# Swaps in an antibody Fv against a Cytophagales DUF2695 domain-containing protein

Target, a DUF2695 domain-containing protein from Cytophagales (possibly one domain of it): MASKEDKQKRKQLLQEFKDKEQEAKSAQMPISKAELKDLFVHLDSSLQEEDCDDSLTLTEAFLLERHLPVDQTKAWLAQYGGYCDCEVLANVEDEFPKII

Starting Fv, numbered sequentially along each chain: VH: EVQLQQSGPELVQPGASVKISCKTSGYTFTSDIMHWVKQSHGKSLEWIGGILPKYGVASYKQSFKDKATLTVDKSSSTAYMELNSLTSEDSAVYYCATDRLAYWGQGTLVTVSA VL: DILLTQSPAILSVSPGERVSFSCRASQSVRYFLHWFQQRINGSPRLLIEYASTLESGIPSRFSGSGSGTDFTLTINSVESEDIADYYCQQNFFDEQTFGSGTKLEIK

Predicted starting complex, target first:
Amino acid sequence: MASKEDKQKRKQLLQEFKDKEQEAKSAQMPISKAELKDLFVHLDSSLQEEDCDDSLTLTEAFLLERHLPVDQTKAWLAQYGGYCDCEVLANVEDEFPKII
Amino acid sequence: EVQLQQSGPELVQPGASVKISCKTSGYTFTSDIMHWVKQSHGKSLEWIGGILPKYGVASYKQSFKDKATLTVDKSSSTAYMELNSLTSEDSAVYYCATDRLAYWGQGTLVTVSA
Amino acid sequence: DILLTQSPAILSVSPGERVSFSCRASQSVRYFLHWFQQRINGSPRLLIEYASTLESGIPSRFSGSGSGTDFTLTINSVESEDIADYYCQQNFFDEQTFGSGTKLEIK
Repeated sequence: MASKEDKQKRKQLLQEFKDKEQEAKSAQMPISKAELKDLFVHLDSSLQEEDCDDSLTLTEAFLLERHLPVDQTKAWLAQYGGYCDCEVLANVEDEFPKII
Repeated sequence: EVQLQQSGPELVQPGASVKISCKTSGYTFTSDIMHWVKQSHGKSLEWIGGILPKYGVASYKQSFKDKATLTVDKSSSTAYMELNSLTSEDSAVYYCATDRLAYWGQGTLVTVSA
Repeated sequence: DILLTQSPAILSVSPGERVSFSCRASQSVRYFLHWFQQRINGSPRLLIEYASTLESGIPSRFSGSGSGTDFTLTINSVESEDIADYYCQQNFFDEQTFGSGTKLEIK
């Protein structure tokens, strides 16, 4: 079943999937790279002053204050494991190190 | 059970202000954005804005930025909307609604008459 | 400004018929399109989230489809309690908007 050509084909398909996934990440960012960097800075500062409440309340406050799309941004963060403010720093920031 | 209980109908004069309350129960008030919606005679729904109760941070549709003020009282789990400088165009039913507009208050009729 | 155009303004059908409601957005809102029911003297009620996800407690005769700019709410077999106004709403952008609504009448 698993010929050399079959293994090569599966490898190519996996790489194409990863490439499309990366393009989707970049193309669907609801806020600019600068705004995302500012969000990470805001969260880092704020979480030194108060504990994460297991939600996105700091993120929501940031988005509301800047008139940024709240629901779209929360959905985008969730794709990268950002379901609360501390997870945004722990998981989402790691996906986009070039921005910081 | 999630409940949003709004204050009763208001009959007011042009130029006045009115403050509508929305008392909530059955969910965590502080962490969810509370929304306000206007429904003009017979149909049109307009989003006015939202407030995050934990920090008192609000955002408004541009056309309502100078008309509406959203506040909260966290200790009573109550949201408020104040409408200022009322005109006949402000006559409508006003609703509060939870995050995702999943639960709605019963509406507050505001009538502005000379 | 995002416009949500609902058509037709009025749908008049017999009990048991299939009916579809159209909502068209002036720009893509991806899947951030939601449907509400409002009966006479009632508050809006969330039916469908994210184009196609049926809200808990909503009868399975309701369904939604579409993405981007063209969306459809469908009732497979209309019942008399379905007499209401139906609205689409988007929350893709920071300012949310609603469609103008479609009134469902039962013959």

All structures, and all verdicts on whether a swap helped, hurt or preserved binding, were computed rather than measured.

Mutant 1. VH Y55D with VL D94S was predicted to be strongly deleterious. VH Tyr55 had hydrogen-bonded to target Glu50 and rested against Thr57 and Leu58, whereas Asp only grazed Ala61. VL Ser94 kept target His67 and Leu68, adding Pro69 and a hydrogen bond to the His67 backbone. Trading an aromatic ring for a negative charge near an acidic patch was the likelier cause.

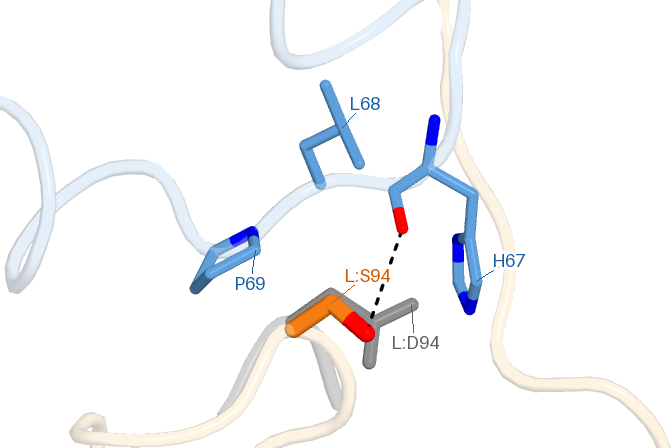
VL D94S beside target His67, Leu68 and Pro69, with the old side chain gray, the new one orange and the target's residues blue. Dashes in these pictures mark polar contacts in a single prediction; the description keeps to bonds found in a majority of the models.

Mutant 2. VH V57H with VL D94M greatly reduced predicted binding. VH Val57 had sat against target Ala61, Leu64 and Glu65, and VL Asp94 against His67 and Leu68. The mutant could not be placed reliably, so crowding by either larger side chain was only a guess.

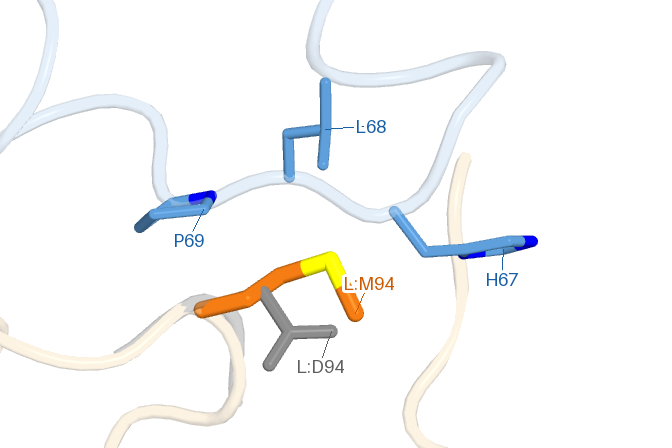
VL D94M, laid onto the earlier design's pose, with target His67, Leu68 and Pro69.

Mutant 3. VH S31T with VL N91T was predicted to be beneficial. VH Thr31 settled against target Thr57, which Ser had only brushed, plausibly through its extra methyl group. VL Thr91 kept Asn's hydrogen bond to target Asp71. As the Fv repositioned, VL Tyr50 also hydrogen-bonded to Asp71, and the acidic VH Asp99 no longer lay close to it. Both swaps were carried forward, their separate contributions unknown.

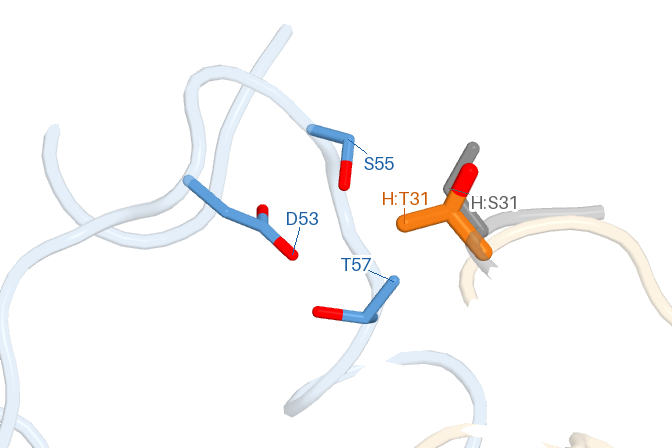
VH S31T with target Asp53, Ser55 and Thr57.

Mutant 4. With VL F32H, the Fv was predicted to bind far worse than the best design so far. Phe32 in CDR-L1 had covered target Asp71, Gln72 and Ala75. His hydrogen-bonded to Asp71 and reached Phe17 but left Ala75, and VH Asp99 lost its salt bridge to target Lys74. A polar ring apparently could not replace the nonpolar one.

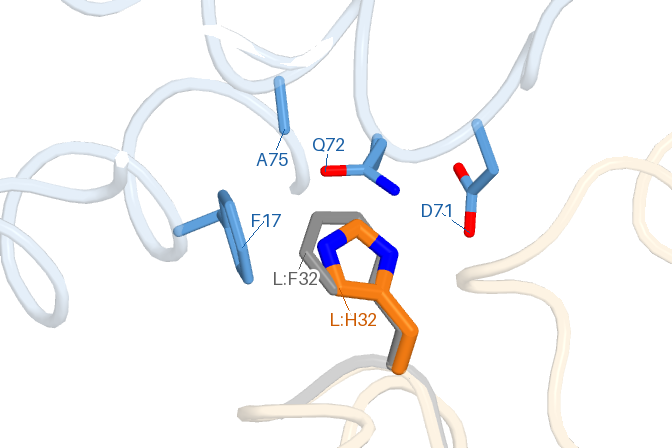
VL F32H, with the old binder laid onto the new pose, beside target Phe17, Asp71, Gln72 and Ala75.

Mutant 5. VL F32P with VL Y50K was predicted to be highly deleterious. The swaps removed both aromatic rings that had met target Asp71, along with the Tyr hydroxyl. No dependable model of the complex emerged to show what the replacements did.

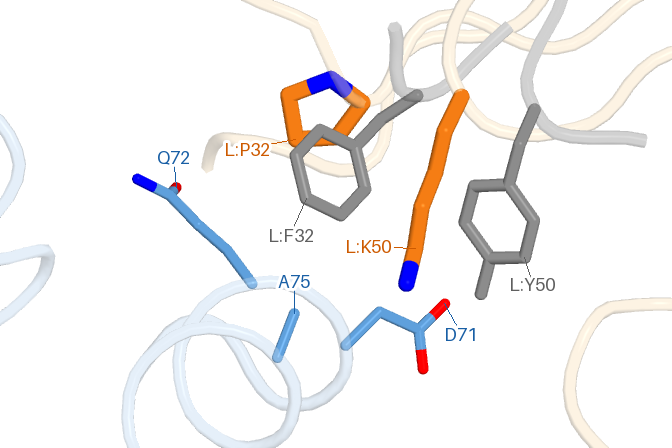
VL F32P and Y50K with target Asp71, Gln72 and Ala75.

Mutant 6. VH T31S with VL D94P left predicted binding about unchanged, and neither swap was kept. VL Pro94 added target Pro69 to the contacts Asp had made, and neighboring VL Glu95 hydrogen-bonded to target His67. VH Ser31, however, loosened the contact with target Thr57, so a gain and a loss may have cancelled.

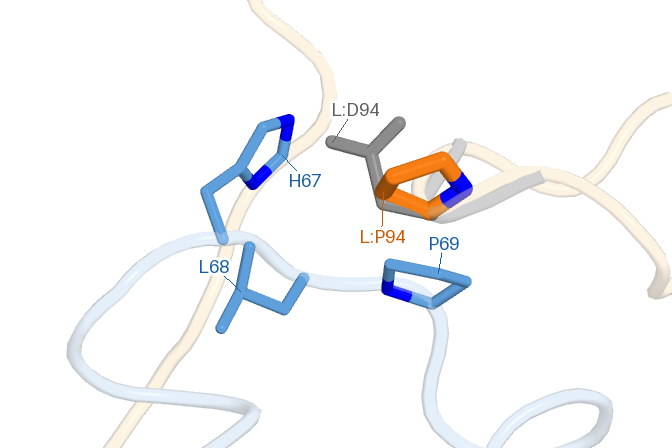
VL D94P, with the old binder laid onto the new pose, beside target His67, Leu68 and Pro69.

Mutant 7. Predicted binding fell sharply with VH L52V and VL F32I. VH Val52 kept target Glu60 and Ala61 but no longer reached Thr57, which VH Thr31 also lost. Of Phe's partners on the target, VL Ile32 retained only Gln72. Both replacements were hydrophobic, suggesting that reach and shape mattered too.

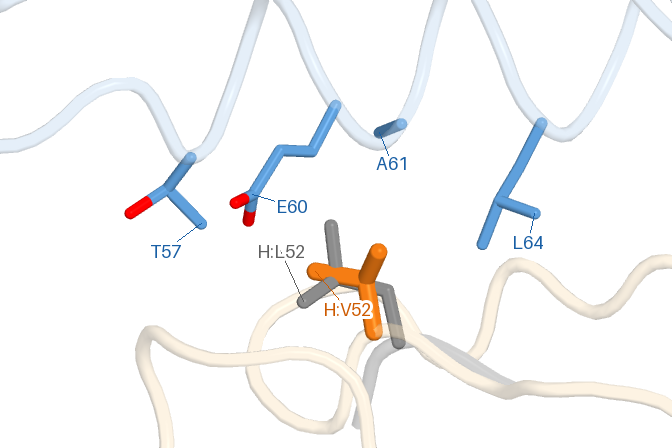
VH L52V with target Thr57, Glu60, Ala61 and Leu64.

Mutant 8. VH A102D was predicted to be neutral and was not adopted. Neither Ala nor Asp at this CDR-H3 position made lasting contact with the target, which probably explained why the added charge was tolerated.

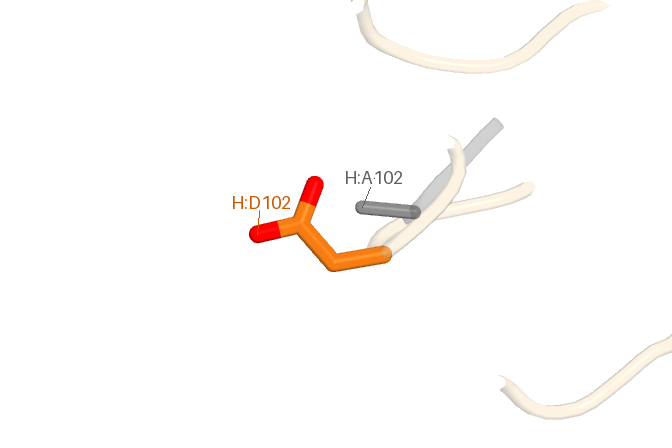
VH A102D, with no target residue close enough to be drawn.

Mutant 9. VL Y31N made little difference to predicted binding and was set aside. Tyr31 had only skimmed target Ala75, and Asn made no persistent contact. Unlike its neighbor VL Phe32, this ring seemed dispensable.

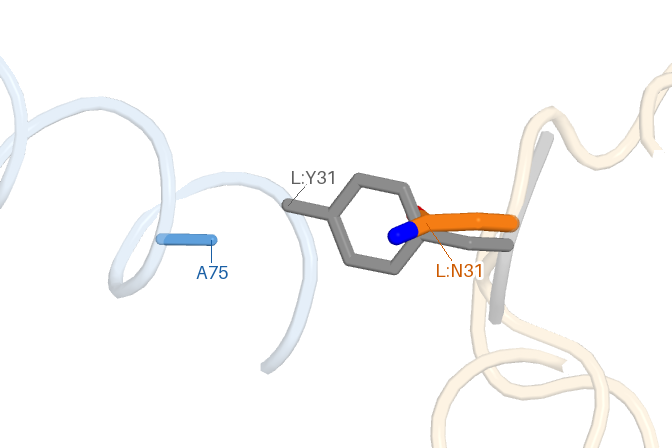
VL Y31N near target Ala75.

Mutant 10. VL D94A improved predicted binding, and this mutant became the best design so far. Ala94 in CDR-L3 kept target His67 and Leu68 and added Pro69. VL Glu95 hydrogen-bonded to His67, as in mutant 6, and VH Lys54 regained a contact with target Thr57 lost in mutant 3. A small, uncharged residue probably suited this largely nonpolar loop better than a carboxylate, which is costly to bury. Ser and Pro had made similar contacts, but alongside VH swaps that may have masked any benefit.

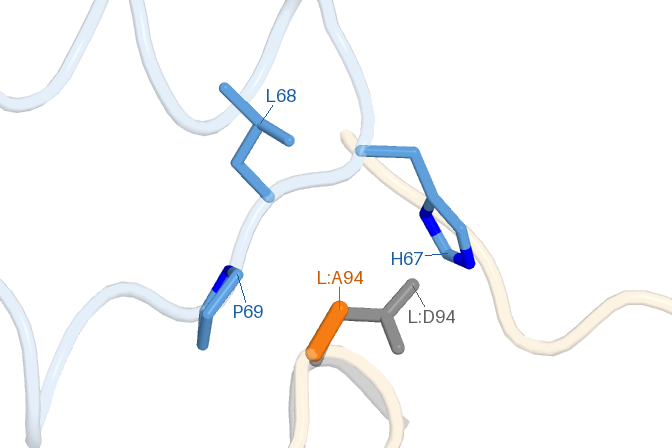
VL D94A with target His67, Leu68 and Pro69.

Mutant 11. The VL F32K mutant was predicted to bind much worse. Lys formed a salt bridge with target Asp71 but gave up Gln72 and Ala75. As with His, a new polar bond evidently did not repay the loss of Phe's broad face against this helix.

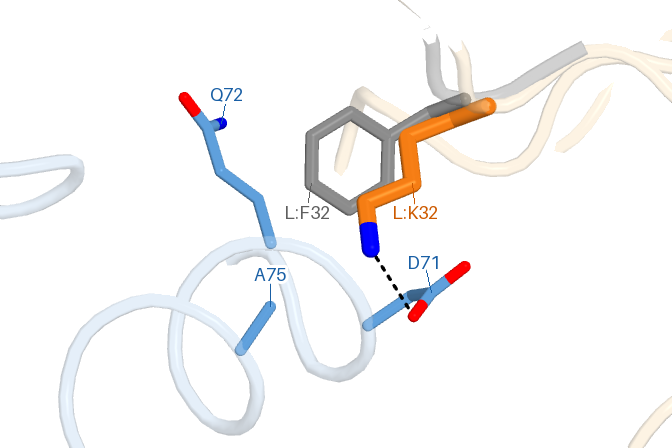
VL F32K with target Asp71, Gln72 and Ala75.

Mutant 12. Predicted binding was essentially unchanged by VL R30T, which was not retained. Arg30 had made only glancing contact with target Gln28, and Thr made none that lasted, so little seemed to be at stake at this edge.

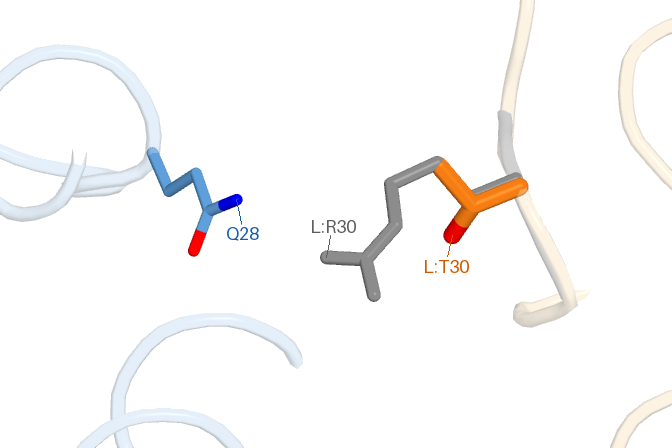
VL R30T near target Gln28.

Mutant 13. VH G50L with VH L52F was predicted to be severely deleterious. Both larger CDR-H2 residues pressed against target Leu64, and VH Phe52 kept Leu's other contacts. But the Fv moved: VH Lys54 lost its salt bridge to target Asp53, and both it and VH Thr31 left target Thr57. The added bulk may have pried apart an already snug fit.

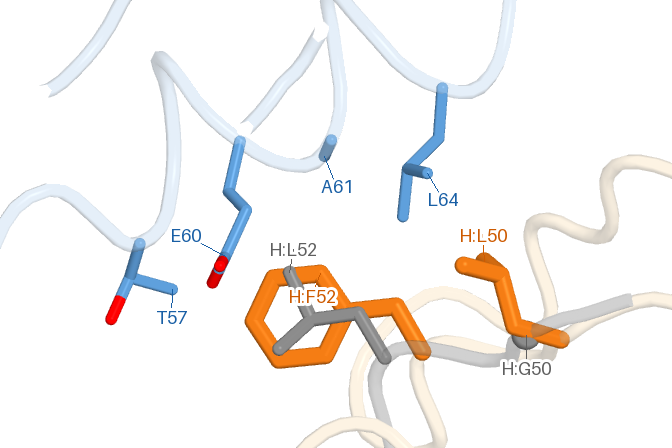
VH L52F and G50L with target Thr57, Glu60, Ala61 and Leu64.

Mutant 14. VH Y55W with VL T91N reduced predicted binding. VH Trp55 stayed against target Thr57, Leu58 and Ala61 but lost Tyr's hydrogen bond to Glu50, and the salt bridge from VH Lys54 to Glu50 went too. VL Asn91 still hydrogen-bonded to target Asp71, but VL Tyr50 let go of that residue and VH Asp99 drew near it again. This mirrored mutant 3, hinting that Thr91 organized the site, though either swap could have caused the drop.

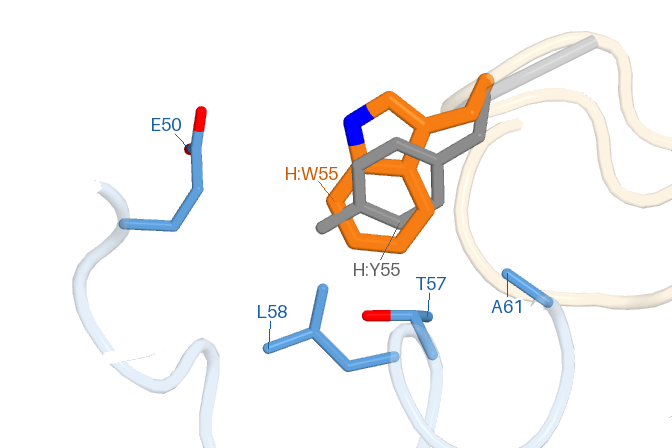
VH Y55W with target Glu50, Thr57, Leu58 and Ala61.

Mutant 15. VL F32V with VL Y50F was predicted to bind worse. VL Val32 touched only target Gln72. VL Phe50, lacking a hydroxyl, left target Asp71 for Ala75, and VH Asp99 came unfavorably close to Asp71. Cover of Ala75 by Phe50, or a new hydrogen bond from VL Arg30 to the target Gln28 backbone, may have softened the loss relative to other Phe32 mutants.

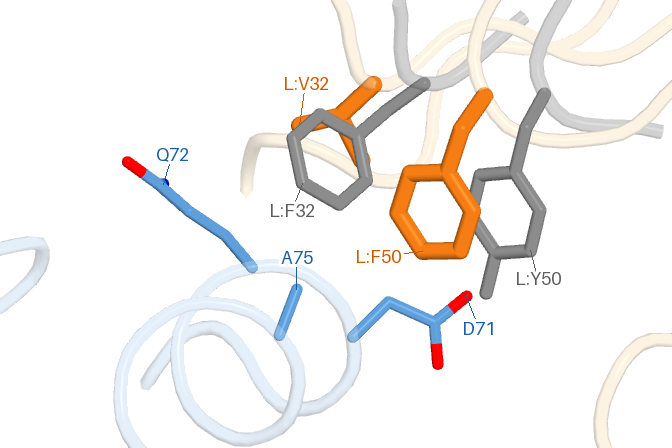
VL F32V and Y50F with target Asp71, Gln72 and Ala75.

Mutant 16. VL R30L with VL F93N was predicted to be neutral and was not kept. VL Leu30 dropped the faint contact with target Gln28, and VL Asn93, like Phe, only grazed target Pro69. VL Ala94 lost Pro69 at no evident cost, so that contact alone probably did not explain the gain in mutant 10.

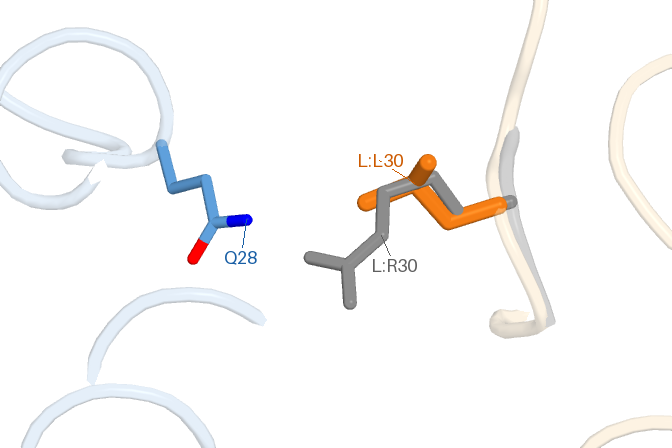
VL R30L near target Gln28.

The best design overall was mutant 10, carrying VH S31T, VL N91T and VL D94A. It had a confidently modelled interface and was predicted to bind far better than the start.

Final Fv: VH: EVQLQQSGPELVQPGASVKISCKTSGYTFTTDIMHWVKQSHGKSLEWIGGILPKYGVASYKQSFKDKATLTVDKSSSTAYMELNSLTSEDSAVYYCATDRLAYWGQGTLVTVSA VL: DILLTQSPAILSVSPGERVSFSCRASQSVRYFLHWFQQRINGSPRLLIEYASTLESGIPSRFSGSGSGTDFTLTINSVESEDIADYYCQQTFFAEQTFGSGTKLEIK

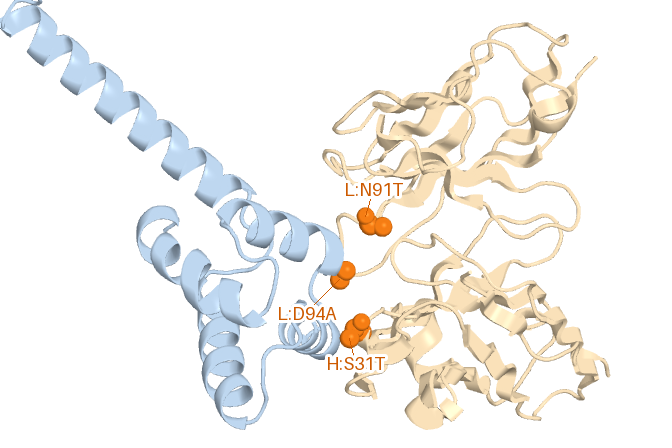
The final complex, with the target pale blue, the binder pale orange and the side chains that differ from the start as orange spheres.

Along the target helix from Thr57 to Glu65, the predictions favored moderately sized side chains at VH Thr31, Ile33, Leu52 and Val57. VH Lys54 paired with the target's acidic Glu50 and Asp53, while VH Tyr55 supplied both a ring for the helix and a hydroxyl for Glu50. The target's His67–Pro69 loop was best met by a small, uncharged residue at VL 94, with hydrogen bonds to His67 from VL Glu95 and VH Ser59. On the target's next helix, the predictions favored Phe at VL 32 across Asp71, Gln72 and Ala75, and hydroxyls from VL Tyr50 and Thr91 for Asp71. VL Phe92 met target Gln72, and VH Asp99 paired with Lys74.

The predictions argued most clearly against replacing VL Phe32, even to gain a polar bond. Paired swaps also cautioned against changing VH Tyr55, resizing CDR-H2 residues or removing the VL Tyr50 hydroxyl. VL 30, 31 and 93 and VH 102 tolerated the swaps tried but offered no predicted gain.